# Side-chain changes in an antibody Fv against ribosomal protein uL18

The starting design is an antibody Fv that sits against helices and neighbouring loops of large ribosomal subunit protein uL18 from the Patescibacteria group. Nothing here is measured in a lab: both the structures and the effect of each change are computed predictions.

Target: MIHQVTIKQRRSKRVARIRAALVGSVRRPRLAIFRSHRSLYGQLIDDEKQITIGSVKTGGTNTASGSALGTSIIDLCRKKKIKQLIFDRGGYKYHGVIKQVADTVREGGIIV

Starting design: VH: EVTLKESGPALVKPTQTLTLTCTFSGFSLATDKGSVGWIRQPPGKALEWLANILFSNLKDYNPSLKNRLTISKDTSKNQVVLTMTNMDPVDTATYYCARAREGYFDVWGQGTMVTVSS VL: DIQMTQSPSSLSASVGDRVTITCLASEDIYKRLAWYQQKPGKAPKLLIYAADKLQSGVPSRFSGSGSGTDYTLTISSLQPEDFATYYCQQYLGYSSTFGGGTKVEIK

This is the structural model for those sequences.
């Protein structure tokens, strides 16, 4: 009983600490990135109202897919009149595909 | 070395549509992920931003002129085109194209003077 | 729309003087501010981006500062070639606004 929760508890504490620092709003939503083995997903989240403002998905998980996701995020931001985001890398390291998403969004004039 | 050059008519009559072309050298719109903006300057007055087209083909327009402006790019010709409808003498200005980075302009064309009169 | 108020509209100074030019935004622009120099008959030239980052090839006597709504361009020791009109530009999001310009004349 006691020993079986240790690894999940450590990860849950780290995620909770990250979430406590990242509070999205309607003016500056949190951009949450998820990666499956086939797809990249992005969600714009208003944490204050506890709603998802919008979500986007791309097929594939390579650098080109990161750029495509970034472009879809820019388009969503323009439709929702969002100029600023809080980037939530979801525990992933900031390089490769995750960095490509953020760099693409910045080229669209969105503060990340 | 990146350069941009504006081309189009020097004289336009009121109500006509202005078409301006920006041609790039030393930079490929197809491969180099460049964003492009248009800015105008009436004689003796401040700069006024008109429109941007992003490398992703998304477009942004000055809200006060949005219904008069269309921006597009042709990557095969390495060109960006601006059209502005219903020209009026107050639209007399030098028109610049420029390469955009996140919204600021790091390389400018020389500008082309457009006069709108009867 | 974000309004940009640039001051002064003109100034005269001597070679070697420290010159400051200010821009006030109508709302926080999160350091999305650029400064340009324009000489008569020429296109504008980028000096500063992101409020305080010096563009490559620009002399180090030019510097930018500020945050929120208040931004400043400083020329630490004015040179004869710095005679020009200076413009600020906000570029927050998907629109942009230039300031009204500041004409700098050398005494």

Numbering runs sequentially along each chain, not by an antibody scheme. Heavy-chain Leu54, Phe55, Leu58 and Glu102 rest on the target's helices at Gly108, Glu107, Ile74 and Arg106 respectively, and heavy-chain Asp60 pairs with target Arg78. The light chain covers the target's loops around Lys83 and Ile111.

## Trial 1: light-chain L92W

Light-chain Leu92 lies against target Lys83 and Ile111. Adding L92W should make binding weaker. The variant has no reliable modelled placement, so crowding by the larger indole is only a guess. Leucine stays.

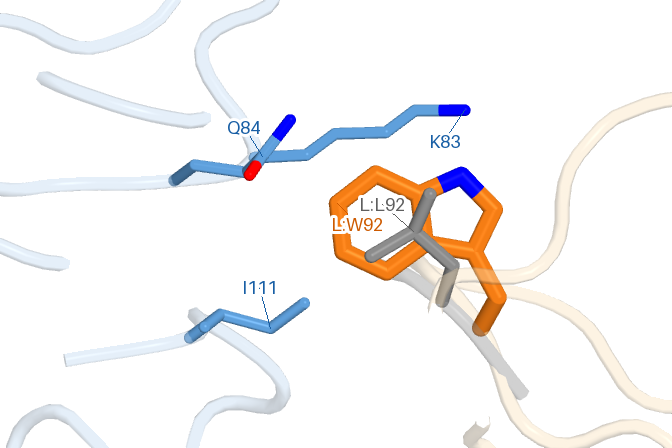
Light-chain L92W, with the old side chain gray, the new one orange, and target Lys83, Gln84 and Ile111 blue. Each close-up shows one of several predicted models, with close polar atoms joined by dashes; only those that persist from model to model count as bonds in the text.

## Trial 2: heavy-chain K33N + light-chain Y94F

Heavy-chain Lys33 grazes target Gln100. Light-chain Tyr94 contacts target Arg78 and Lys83 and hydrogen-bonds to the Ile82 backbone. Introducing the pair raises predicted affinity, and both changes carry forward.

Light-chain Phe94 now meets target Cys77, Arg78 and Ile110. Heavy-chain Asn33 brushes target Glu107, and heavy-chain Leu58 gains contact with Arg78. Losing the hydroxyl may let the ring settle into a more hydrophobic spot, though this trial cannot separate the changes.

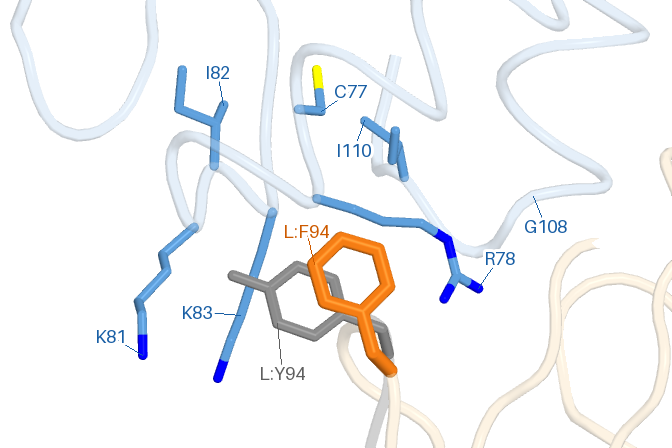
Light-chain Y94F among target Cys77, Arg78, Ile82, Lys83 and Ile110.

## Trial 3: heavy-chain K59E + D60E + light-chain Y30F

Heavy-chain Lys59 and Asp60 hold target Arg78 by a backbone hydrogen bond and a salt bridge respectively. Light-chain Tyr30 covers target Gln84 and Ile111. These changes likely make a far looser binder than the best design so far, and are dropped.

No dependable complex emerges. A displaced salt bridge or the missing hydroxyl could contribute.

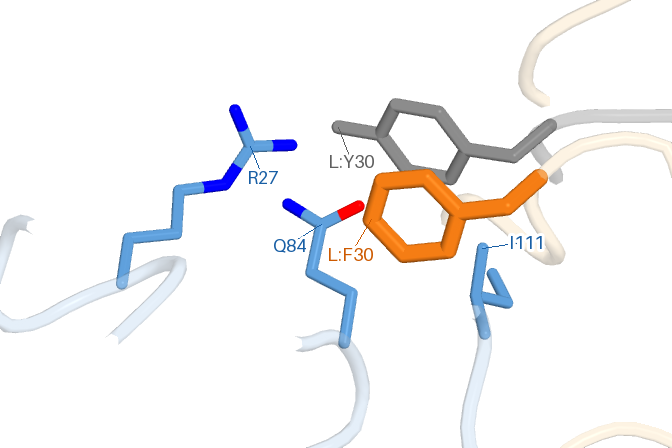
Light-chain Y30F beside target Arg27, Gln84 and Ile111.

## Trial 4: heavy-chain E102S

Heavy-chain Glu102 lies along target Arg106 and Glu107, making a backbone hydrogen bond to the latter despite their like charges. Carrying E102S, the binder is predicted to be severely impaired in binding, so glutamate stays.

The new contacts are uncertain. Serine may be too short to lie along Arg106, and it gives up a complementary charge.

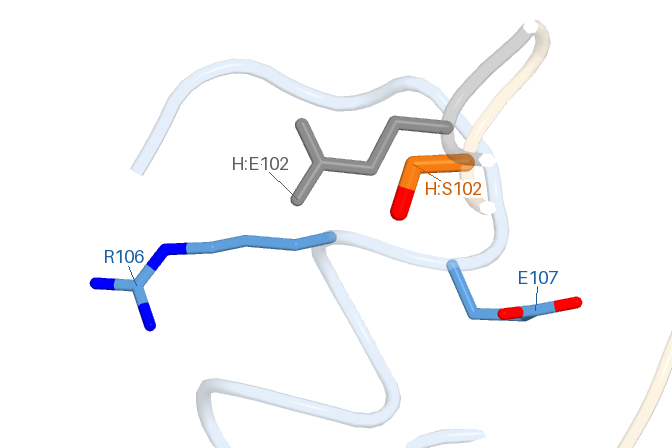
Heavy-chain E102S beside target Arg106 and Glu107.

## Trial 5: heavy-chain F55M + E102A + light-chain G93N

Heavy-chain Phe55 rests on target Thr104 and Glu107, and heavy-chain Glu102 on Arg106 and Glu107. Light-chain Gly93 skims target Lys83 and Gly109. The variant's computed binding falls far short of the best design so far, and it is set aside.

It cannot be placed reliably. Shortening heavy-chain Glu102 is a plausible cause, given trial 4, but the other changes may contribute.

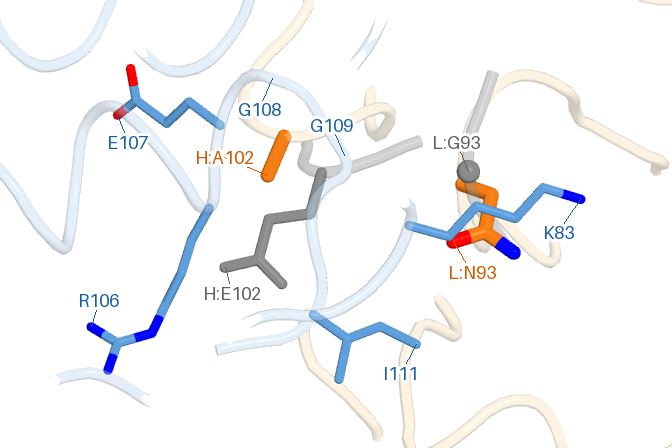
Heavy-chain E102A and light-chain G93N near target Lys83, Arg106, Glu107 and Gly109.

## Trial 6: light-chain Y30L + G93F

Light-chain Tyr30 covers target Gln84 and Ile111, while Gly93 makes only glancing contact with target Lys83 and Gly109. Once both changes are made, the modelled interaction is undermined, and neither is kept.

Light-chain Leu30 retains both neighbours, and Phe93 reaches target Ile82, Lys83 and Ile110. However, light-chain Leu92 loses its hold on Lys83 and Ile111, suggesting that the new ring displaces useful packing.

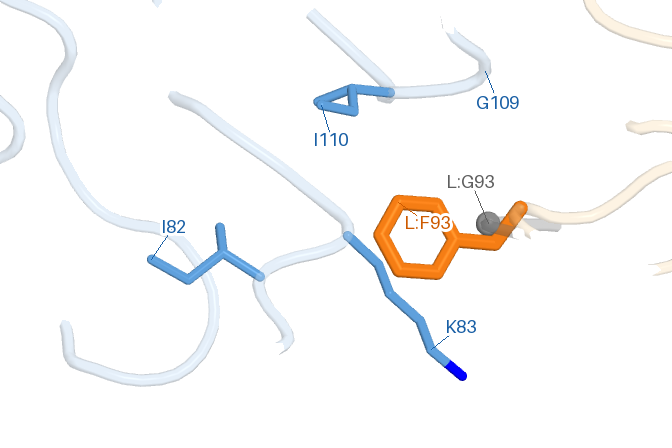
Light-chain G93F with target Ile82, Lys83, Gly109 and Ile110.

## Trial 7: heavy-chain F55Y + L58E + light-chain R32K

Heavy-chain Phe55 touches target Thr104 and Glu107, heavy-chain Leu58 touches Ile74 and Arg78, and light-chain Arg32 touches Ile111. Adding these changes should make binding much weaker, so they are discarded.

The prediction settles on no clear arrangement. A carboxylate beside hydrophobic Ile74 is one possible cost.

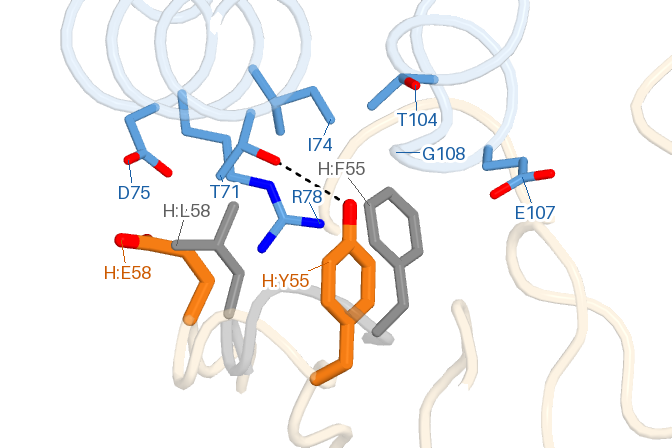
Heavy-chain F55Y + L58E near target Ile74, Arg78, Thr104 and Glu107.

## Trial 8: heavy-chain D60F

Heavy-chain Asp60 forms a salt bridge with target Arg78. Introducing D60F raises predicted affinity, and the change is kept.

The ring spans target Ile74, Arg78 and Gly108. Heavy-chain Asn33 gains a hydrogen bond to target Gln100 and heavy-chain Leu54 reaches Glu107, while heavy-chain Leu58 and Glu102 lose some packing. Burying nonpolar surface, including the arginine's aliphatic stem, is apparently worth more here than pairing charges.

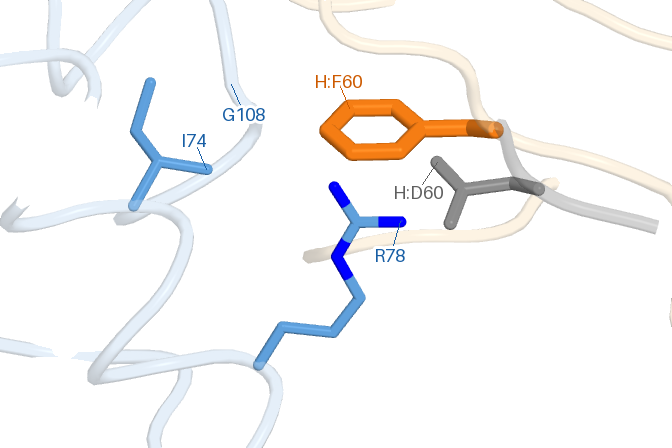
Heavy-chain D60F with target Ile74, Arg78 and Gly108.

## Trial 9: light-chain F94T

Light-chain Phe94 nestles among target Cys77, Arg78, Ile82 and Ile110. F94T likely makes a far looser binder than the best design so far, and is dropped.

Threonine reaches only Arg78. Heavy-chain Lys59 loses its hydrogen bond to that residue, and heavy-chain Phe60 leaves target Ile74. The ring at 94 thus seems to steady both chains.

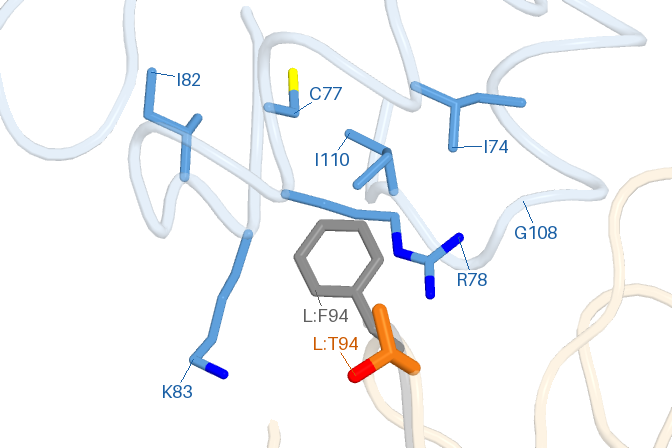
Light-chain F94T among target Cys77, Arg78, Ile82 and Ile110.

## Trial 10: light-chain R32I

Light-chain Arg32 leans on target Ile111. Carrying R32I, the binder is expected to be greatly impaired in binding, so arginine stays.

Isoleucine still touches Ile111, although heavy-chain Phe60 loses target Ile74. These contacts do not explain so large a drop; a β-branched, wholly nonpolar side chain may fit poorly here.

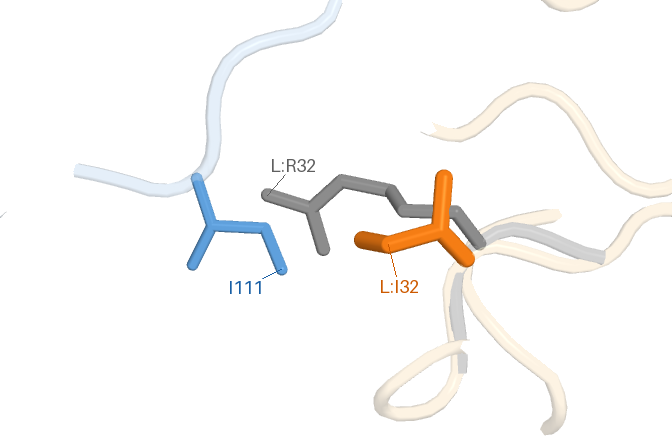
Light-chain R32I beside target Ile111.

## Trial 11: light-chain F94Y

This change restores the hydroxyl to the ring lying among target Cys77, Arg78, Ile82 and Ile110. In predicted binding, the variant underperforms the best design so far, and phenylalanine stays.

Tyrosine contacts only target Arg78 and Lys83. Its polar tip probably keeps it out of the hydrophobic patch, which supports a contribution from Y94F in trial 2.

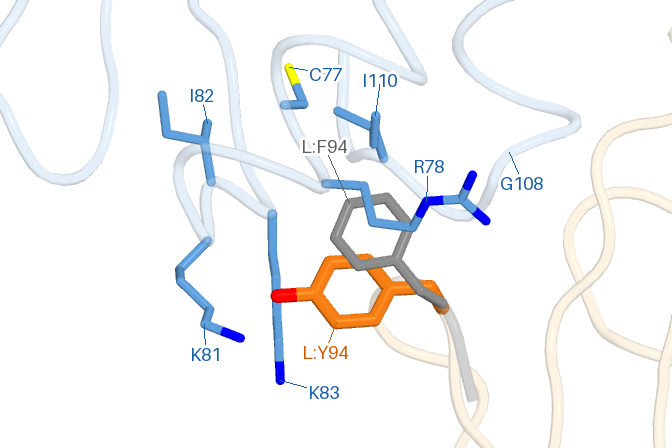
Light-chain F94Y with target Cys77, Arg78, Ile82, Lys83 and Ile110.

## Trial 12: heavy-chain R101E + light-chain F94W

Heavy-chain Arg101 just reaches target Glu107, and light-chain Phe94 fills the patch around target Cys77 and Ile110. Once the pair is introduced, the computed interaction is badly undermined, and both changes are dropped.

No trustworthy contacts are available. Repulsion from Glu107, an oversized indole, or both could be responsible.

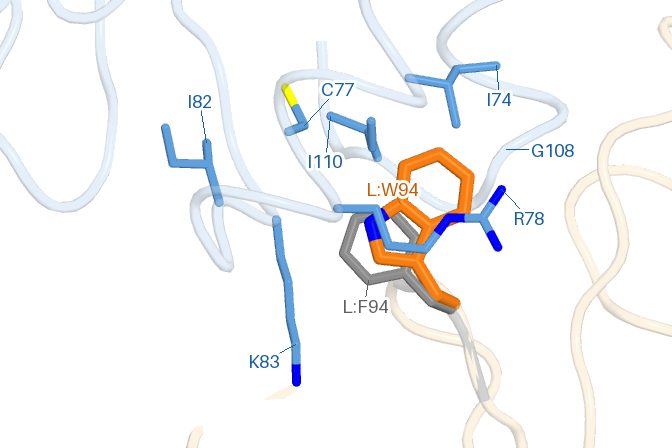
Light-chain F94W, laid onto the earlier design's pose, with target Cys77, Arg78, Ile82 and Ile110.

## Trial 13: heavy-chain S35K + light-chain Y30N

Heavy-chain Ser35 hydrogen-bonds to target Glu107. Light-chain Tyr30 hydrogen-bonds to target Gln84 and lies over it and Ile111. Adding these changes should make binding weaker, so neither is retained.

Heavy-chain Lys35 bonds only to the Glu107 backbone, and light-chain Asn30 keeps only Ile111. Heavy-chain Asn33 loses its bond to target Gln100, while heavy-chain Leu54 and Phe55 come off Glu107. Lysine may crowd the helix, and asparagine may be too short for Gln84.

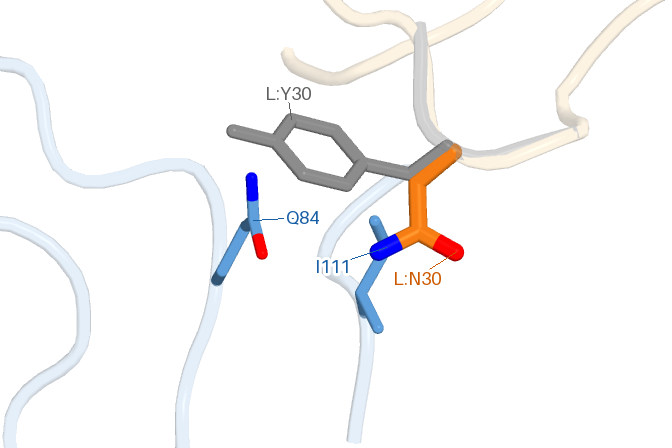
Light-chain Y30N beside target Gln84 and Ile111.

## Trial 14: heavy-chain S56T + L58V + light-chain R32Q

Heavy-chain Ser56 touches target Thr71, heavy-chain Leu58 touches Thr71 and Ile74, and light-chain Arg32 touches Ile111. Introducing the three changes raises predicted affinity, and all carry forward.

Heavy-chain Thr56 hydrogen-bonds to Thr71, which heavy-chain Val58 still contacts. Light-chain Gln32 keeps Ile111, and light-chain Phe94 adds target Lys83. The new hydrogen bond may help, but no change is tested alone.

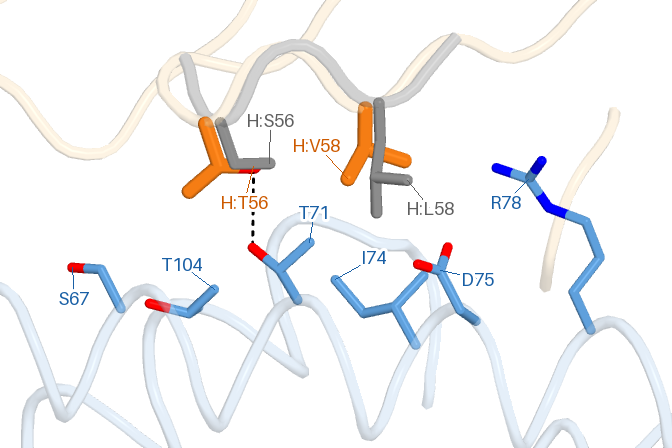
Heavy-chain S56T + L58V near target Ser67, Thr71 and Ile74.

## Trial 15: heavy-chain V58S + light-chain L92T + G93L

Heavy-chain Val58 rests on target Thr71, and light-chain Leu92 on Lys83 and Ile111. Light-chain Gly93 bonds backbone to backbone with target Gly109. The changes likely make a far looser binder than the best design so far, and are dropped.

Heavy-chain Ser58 and light-chain Thr92 make only faint contact. Light-chain Leu93 keeps the backbone bond and reaches target Lys81 and Lys83, and light-chain Glu27 gains a salt bridge to Lys83. Yet the hydrogen bonds from heavy-chain Ser35 to target Glu107 and from light-chain Tyr30 to target Gln84 disappear. The losses apparently outweigh the gains.

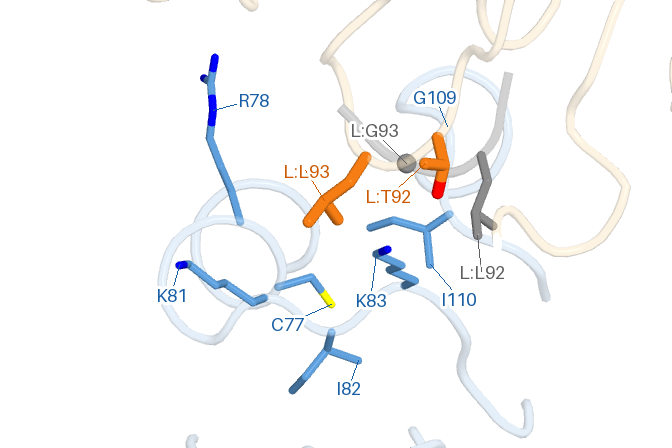
Light-chain L92T + G93L with target Lys81, Lys83 and Gly109.

## The resulting design

The overall best comes from trial 14 and is predicted to bind far better than the start. It carries heavy-chain K33N + S56T + L58V + D60F and light-chain R32Q + Y94F.

Final design: VH: EVTLKESGPALVKPTQTLTLTCTFSGFSLATDNGSVGWIRQPPGKALEWLANILFTNVKFYNPSLKNRLTISKDTSKNQVVLTMTNMDPVDTATYYCARAREGYFDVWGQGTMVTVSS VL: DIQMTQSPSSLSASVGDRVTITCLASEDIYKQLAWYQQKPGKAPKLLIYAADKLQSGVPSRFSGSGSGTDYTLTISSLQPEDFATYYCQQYLGFSSTFGGGTKVEIK

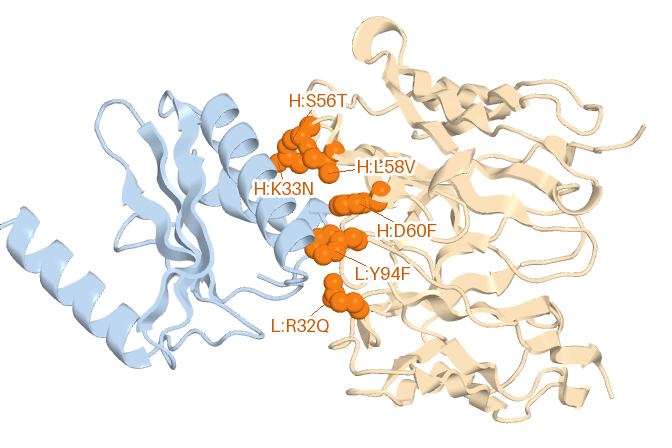
The final complex, with the target pale blue, the binder pale orange, and side chains that differ from the start as orange spheres.

## What this target wants

The predictions most clearly favor phenylalanine at heavy-chain 60 and light-chain 94, covering the nonpolar surface around target Ile74, Cys77, Arg78 and Ile110. Single changes also support glutamate at heavy-chain 102, along target Arg106, and leucine at light-chain 92, against target Lys83 and Ile111.

With less certainty, combined changes favor small hydrogen-bonding residues at heavy-chain 33, 35 and 56, facing target Gln100, Glu107 and Thr71. They also point to nonpolar residues at heavy-chain 55 and 58 and, in the light chain, tyrosine at 30, glutamine at 32 and glycine at 93.

The predictions disfavor shrinking or hydroxylating light-chain Phe94, shortening heavy-chain Glu102, and placing tryptophan at light-chain 92 or isoleucine at light-chain 32. Extra contacts near target Lys83 appear to be a poor trade when they cost established packing and hydrogen bonds.